A minibinder against a Sphingomonadaceae thioesterase

The binder covers a patch of a Sphingomonadaceae thioesterase made of its last helix, the tail that follows, and a stretch near its N-terminus. Every structure and binding outcome here comes from computation, and none has been measured.

Target sequence: MGLKDDPARLLRDRYPMRFTTRILYSDMDAFRHLNNGATGRYLEEGRADLNMTVFGEDCMIDPPGGLQLLFATVTIDFIKQAHYPGTVEIATGLTRIGGSSYIIAQAAFQHDVCFALGEAVMVKAIDGRPKALTDDEKARMEGLSIG

Starting binder, 94 residues: SKAELKRRLERLVNRAKDVALREAGGDEELKERRARAAALLAHIAQKSLDKDASREEIKKILRAFLELVLGEGHPKAEEFLEEIVDLVEELKKQ

On the binder's second helix, Leu40 rests against target Pro16 and Met17, His43 against Pro16, and Ile44 against Gly143. Binder Lys47 hydrogen-bonds to the backbone of target Ser145, and Arg33 forms a salt bridge with target Glu57. On the binder's third helix, Lys60, Ile61, Phe65 and Leu68 lie along the target helix, between Ala139 and Leu144. This design is the first running best.

When Lys60 to Arg, Phe65 to Ile and Leu68 to Ala are modeled together, the complex is severely destabilized. No reliable pose emerges. Binder Phe65 had covered target Arg140, Gly143 and Leu144, with Leu68 also against Arg140 and Lys60 against Ala139. Lost nonpolar packing is a plausible cause, but the three edits cannot be separated.

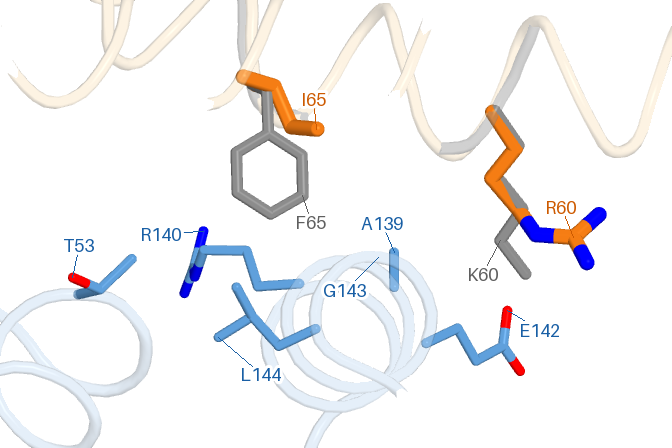
Phe65 to Ile and Lys60 to Arg, laid onto the earlier pose near target Ala139, Arg140 and Leu144, with old side chains gray, new ones orange and target residues blue. In every panel, a dashed line is a polar contact in that particular model; the description keeps to bonds found in a majority of the models.

The binder bearing Lys47 to Arg is predicted to stick less well than the running best. Arginine keeps the backbone hydrogen bond to target Ser145, adds others to Asp13 and Arg14, and leans on Pro16, which binder Leu40 stops touching. The added polar contacts may not repay that lost packing.

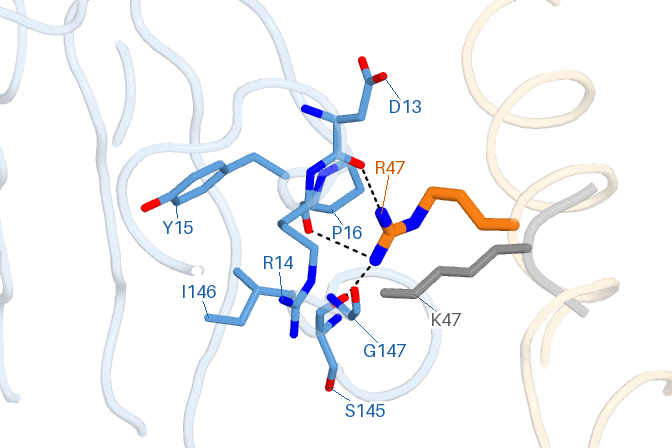
Lys47 to Arg, with target Asp13, Arg14, Pro16 and Ser145.

With Asp50 to Glu and Glu57 to Arg, the modeled interaction is reinforced. Neither binder position had a lasting contact, and Glu50 still has none. Arg57, however, forms a salt bridge with target Glu142, while binder Lys51 gains a hydrogen bond to the backbone of target Gly147. Replacing a negative charge with a positive one near an acidic residue is the likeliest benefit, though it is not tested alone. Both edits are carried forward.

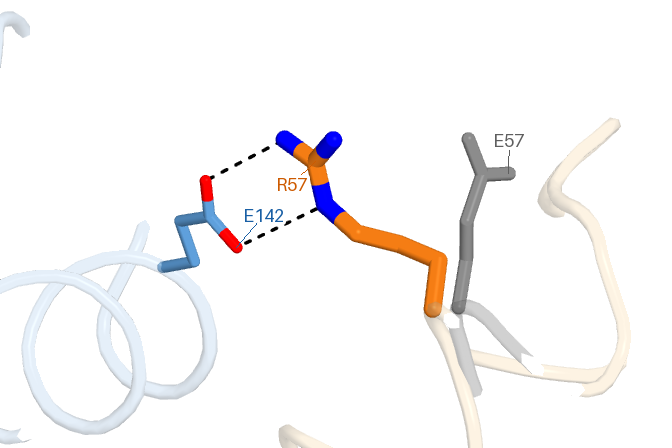
Binder Glu57 to Arg, with target Glu142.

The mutant with Leu40 to Lys and Phe65 to Leu is expected to lose much of its affinity. It cannot be placed confidently on the target. One edit brings a charge to the nonpolar target pair Pro16 and Met17, and the other removes the ring lying over Gly143 and Leu144. Either could be responsible.

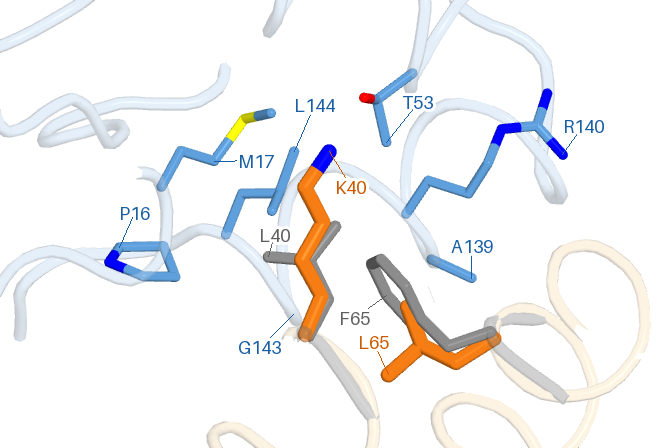
Leu40 to Lys and Phe65 to Leu, laid onto the earlier pose near target Pro16, Met17, Gly143 and Leu144.

For this binder, Leu40 to Phe is predicted to hinder binding greatly. The pose is again uncertain. Phenylalanine is hydrophobic too, so the fit against target Pro16 and Met17 probably depends on leucine's size and shape as well.

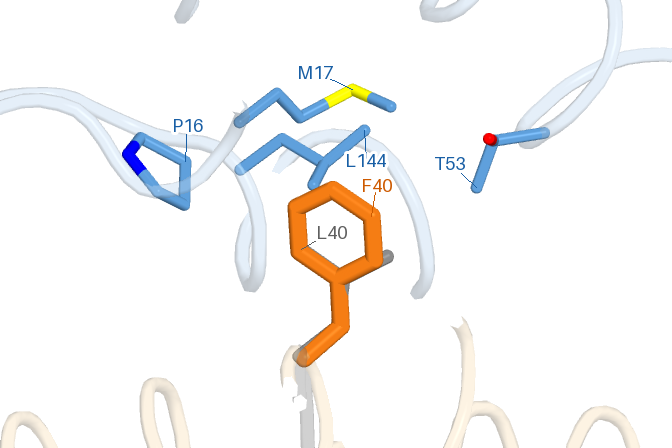
Leu40 to Phe, laid onto the earlier pose near target Pro16, Met17 and Leu144.

When Glu23 to Gln, His43 to Asp and Leu68 to Lys are modeled, the complex is strongly destabilized. Binder position 23 stays out of contact, Asp43 only grazes target Pro16, and Lys68 packs against and hydrogen-bonds to target Thr53, which leucine had merely brushed. Binder Arg57 and Lys60 gain contacts, while Arg33 and Lys51 give some up. Losing the histidine ring against proline may matter, but no edit is isolated.

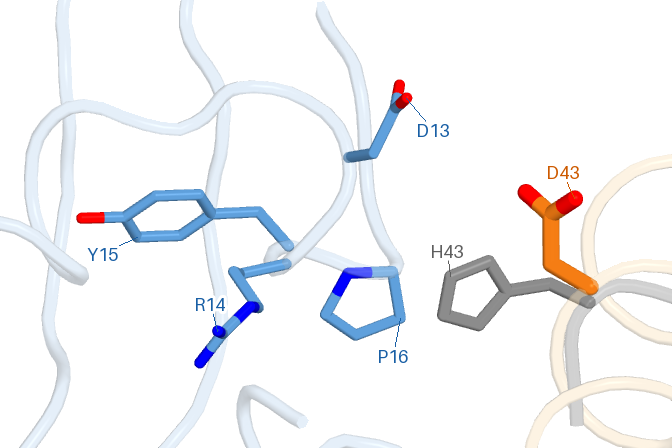
His43 to Asp, with target Asp13, Arg14, Tyr15 and Pro16.

The binder bearing Lys60 to Tyr is predicted to hold on far more weakly than the running best. Tyrosine still rests on target Ala139 and adds a hydrogen bond to the Asp135 backbone, while binder Lys51 loses its bond to target Gly147. These modest changes do not explain so large a drop.

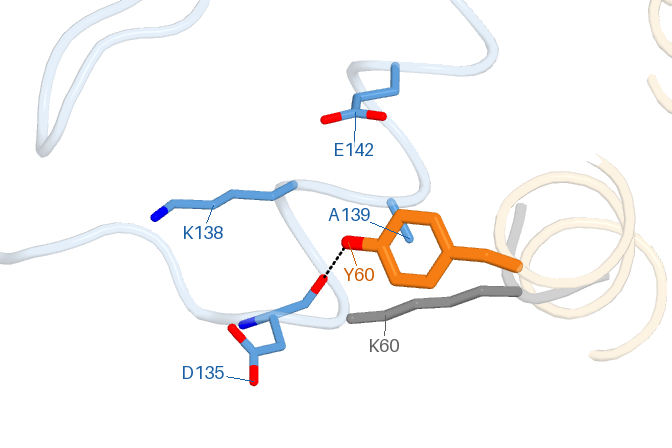
Lys60 to Tyr, with target Asp135, Lys138 and Ala139.

Due to Ala64 to Phe, the computed interaction is reinforced. Alanine scarcely reached target Ala139 and Arg140, whereas the ring settles against Thr53 and Arg140, apparently filling unused space. Binder Arg57 now also reaches target Asp135 and Ala139, Lys51 moves its backbone bond from target Gly147 to Glu142, and Arg33 lets go of target Glu57. Phe64 joins the running best.

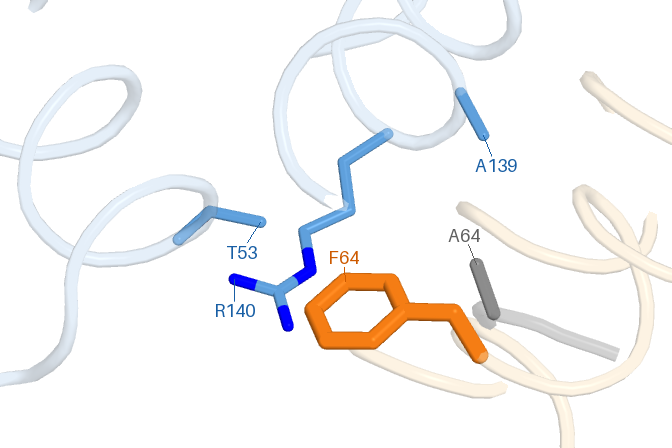
Ala64 to Phe, with target Thr53, Ala139 and Arg140.

The Phe65 to Ile mutant is expected to suffer a large loss of affinity. Phenylalanine lay against target Arg140 and Leu144, and without it no dependable pose is found. Since the earlier mutants with isoleucine or leucine here also fare badly, this surface seems to need the broad aromatic ring.

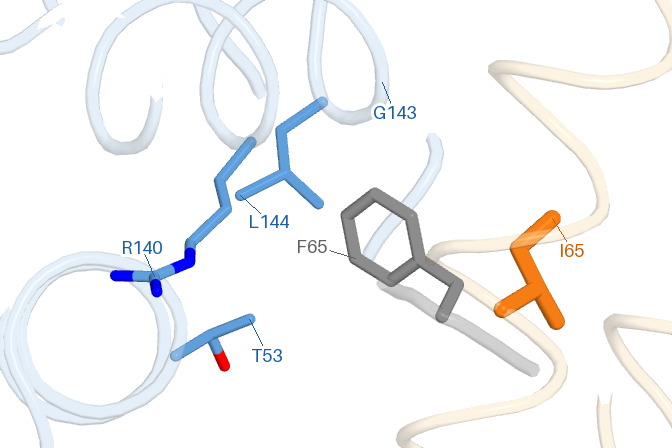
Phe65 to Ile, with target Arg140, Gly143 and Leu144.

For the binder that now carries Phe64, Lys60 to Tyr hinders predicted binding. In this setting the lysine forms salt bridges with target Asp135 and Asp136. Tyrosine keeps the Ala139 contact but offers Asp136 only a hydrogen bond, and binder Arg57 loses its bridge to target Asp135 amid other rearrangements. Both tyrosine mutants suggest that this acidic part of the target prefers a positive partner.

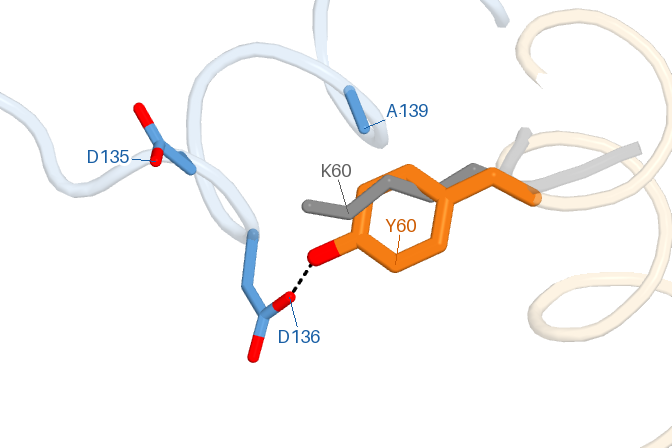
Lys60 to Tyr, with target Asp135, Asp136 and Ala139.

When Ile61 to Met is modeled, the complex is destabilized. The side chain leaves target Ala139 for Glu142 and Gly143. Compact, branched isoleucine may fit here better than flexible methionine, although the contacts alone do not settle it.

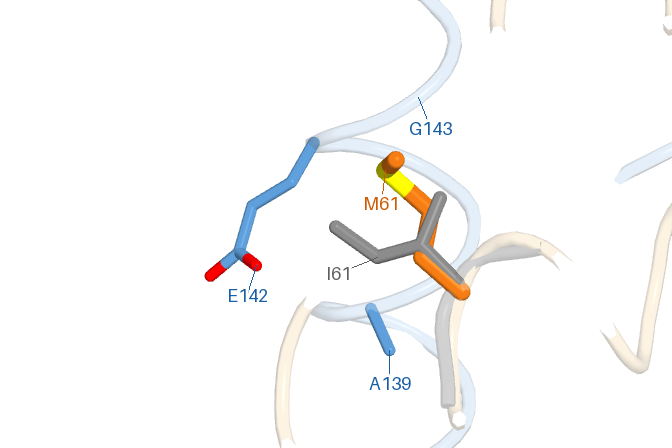
Ile61 to Met, with target Ala139, Glu142 and Gly143.

The binder bearing Arg57 to Ile and Lys60 to Arg is predicted to stick far worse than the running best. It finds no convincing pose. The original pair formed salt bridges with target Asp135, Asp136 and Glu142. Isoleucine cannot do so, and arginine at 60 keeps the charge but alters its geometry, so both edits may contribute.

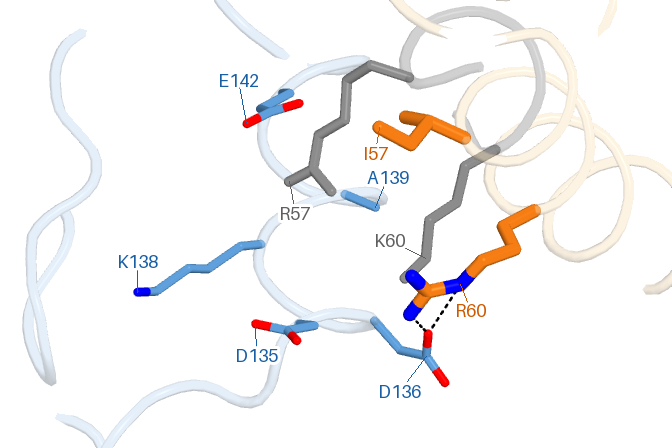
Arg57 to Ile and Lys60 to Arg, with target Asp135, Asp136 and Glu142.

With His43 to Asp, Arg57 to Glu and Ile61 to Ala, the modeled interaction is badly undermined. The binder's placement is unresolved, leaving only the old contacts to reason from. Binder Glu57 would face like charges at target Asp135 and Glu142, while the other edits shrink side chains that met target Pro16 and Ala139.

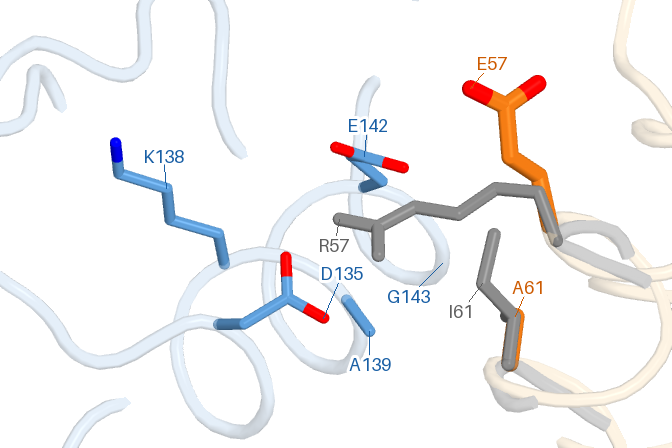
Arg57 to Glu and Ile61 to Ala, laid onto the earlier pose near target Asp135, Ala139 and Glu142.

The mutant with Ile44 to Ala, Lys47 to Arg and Ala53 to Phe is expected to gain affinity. Binder Phe53, in a loop, lies against target Glu142, where alanine had no steady partner. Ala44 keeps the contact with target Gly143. Arg47, like the lysine, sits near the like-charged target Arg14, but also hydrogen-bonds to the Ser145 backbone and packs along Ser145 and Ile146. Binder His43 gains a bond to that backbone too, Leu40 trades target Leu144 for Met17, Phe65 regains Gly143, and Lys51 releases Glu142. Arg47 alone was unfavorable earlier, so either its surroundings now suit it or the other edits outweigh it. All three are carried forward.

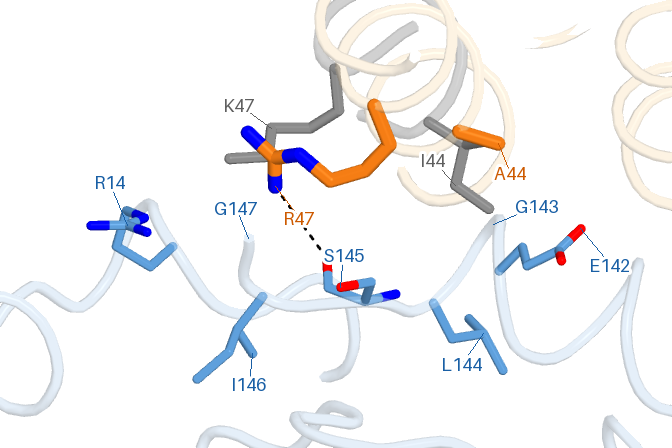
Lys47 to Arg and Ile44 to Ala, with target Arg14, Gly143, Ser145 and Ile146.

For this binder, combining Leu40 to Arg, Ala44 to Ser and Lys51 to Tyr sharply hinders predicted binding. The pose shifts, none of the new side chains holds a steady contact, and binder Arg47 loses its bond to target Ser145. The polar replacements at 40 and 44 probably suit target Pro16, Met17 and Gly143 poorly. Lys51 had only skimmed target Gly147.

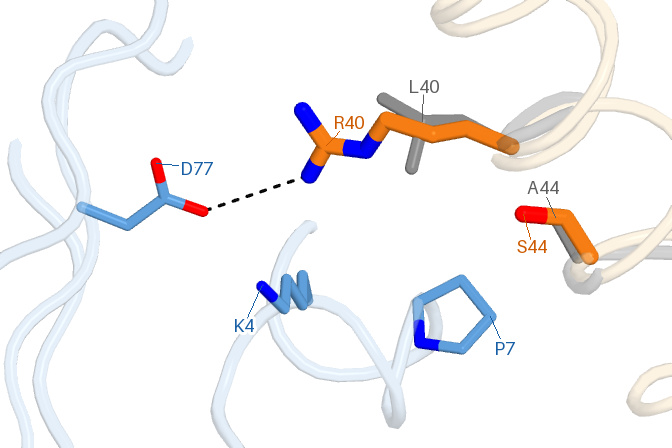
Leu40 to Arg and Ala44 to Ser, with the old binder laid onto the new pose near target Lys4, Pro7 and Asp77.

When Lys51 to Thr and Phe64 to Arg are modeled, the complex is greatly destabilized. Binder Thr51 has no lasting contact. Arg64 gains a salt bridge with target Asp136 and stays against Arg140, but leaves Thr53. The bridge may be poor compensation for losing the ring and bringing two positive charges together, though Thr51 could share the blame.

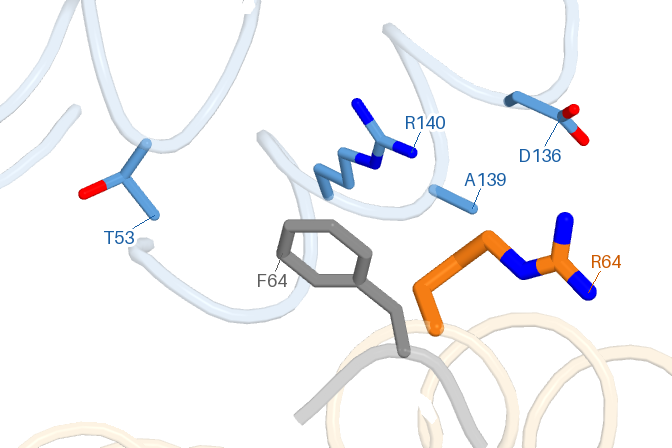
Phe64 to Arg, with target Thr53, Asp136 and Arg140.

The best design overall carries Ile44 to Ala, Lys47 to Arg, Asp50 to Glu, Ala53 to Phe, Glu57 to Arg and Ala64 to Phe. It is predicted to bind far better than the start, with a confidently modeled interface.

Final sequence: SKAELKRRLERLVNRAKDVALREAGGDEELKERRARAAALLAHAAQRSLEKDFSRERIKKILRFFLELVLGEGHPKAEEFLEEIVDLVEELKKQ

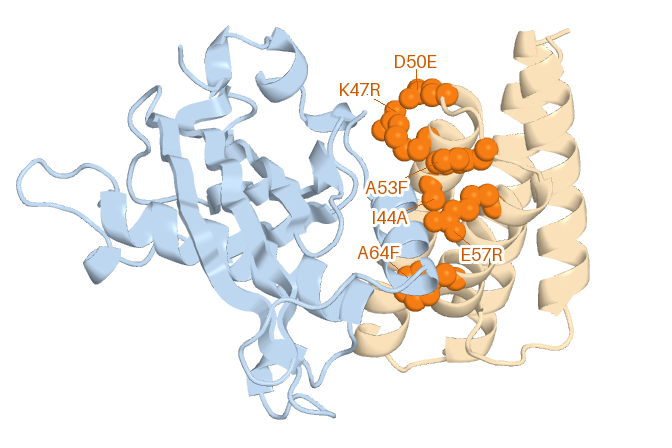
The whole final complex, with the target pale blue, the binder pale orange, and side chains that differ from the start as orange spheres.

Against this target, the predictions favor a closely fitted nonpolar center. Binder Leu40 and His43 cover target Pro16, with the leucine extending to Met17. Binder Phe64 and Phe65 cover target Thr53, Arg140, Gly143 and Leu144, and Ile61 meets Ala139. Beside that center they favor positive side chains, Arg57 and Lys60, facing target Asp135, Asp136 and Glu142. Binder Ala44, Arg47 and Phe53 suit the end of the target helix and its tail, but are supported only as a set.

The predictions disfavor a ring at binder position 40, tyrosine at 60, methionine at 61 and a smaller aliphatic side chain at 65. Mutants with several edits also argue, less directly, against a positive charge at 40 or 64, aspartate at 43, and removing the positive charge at 57. Extra hydrogen bonds or salt bridges do not by themselves improve predicted binding, especially when packing is lost to make them.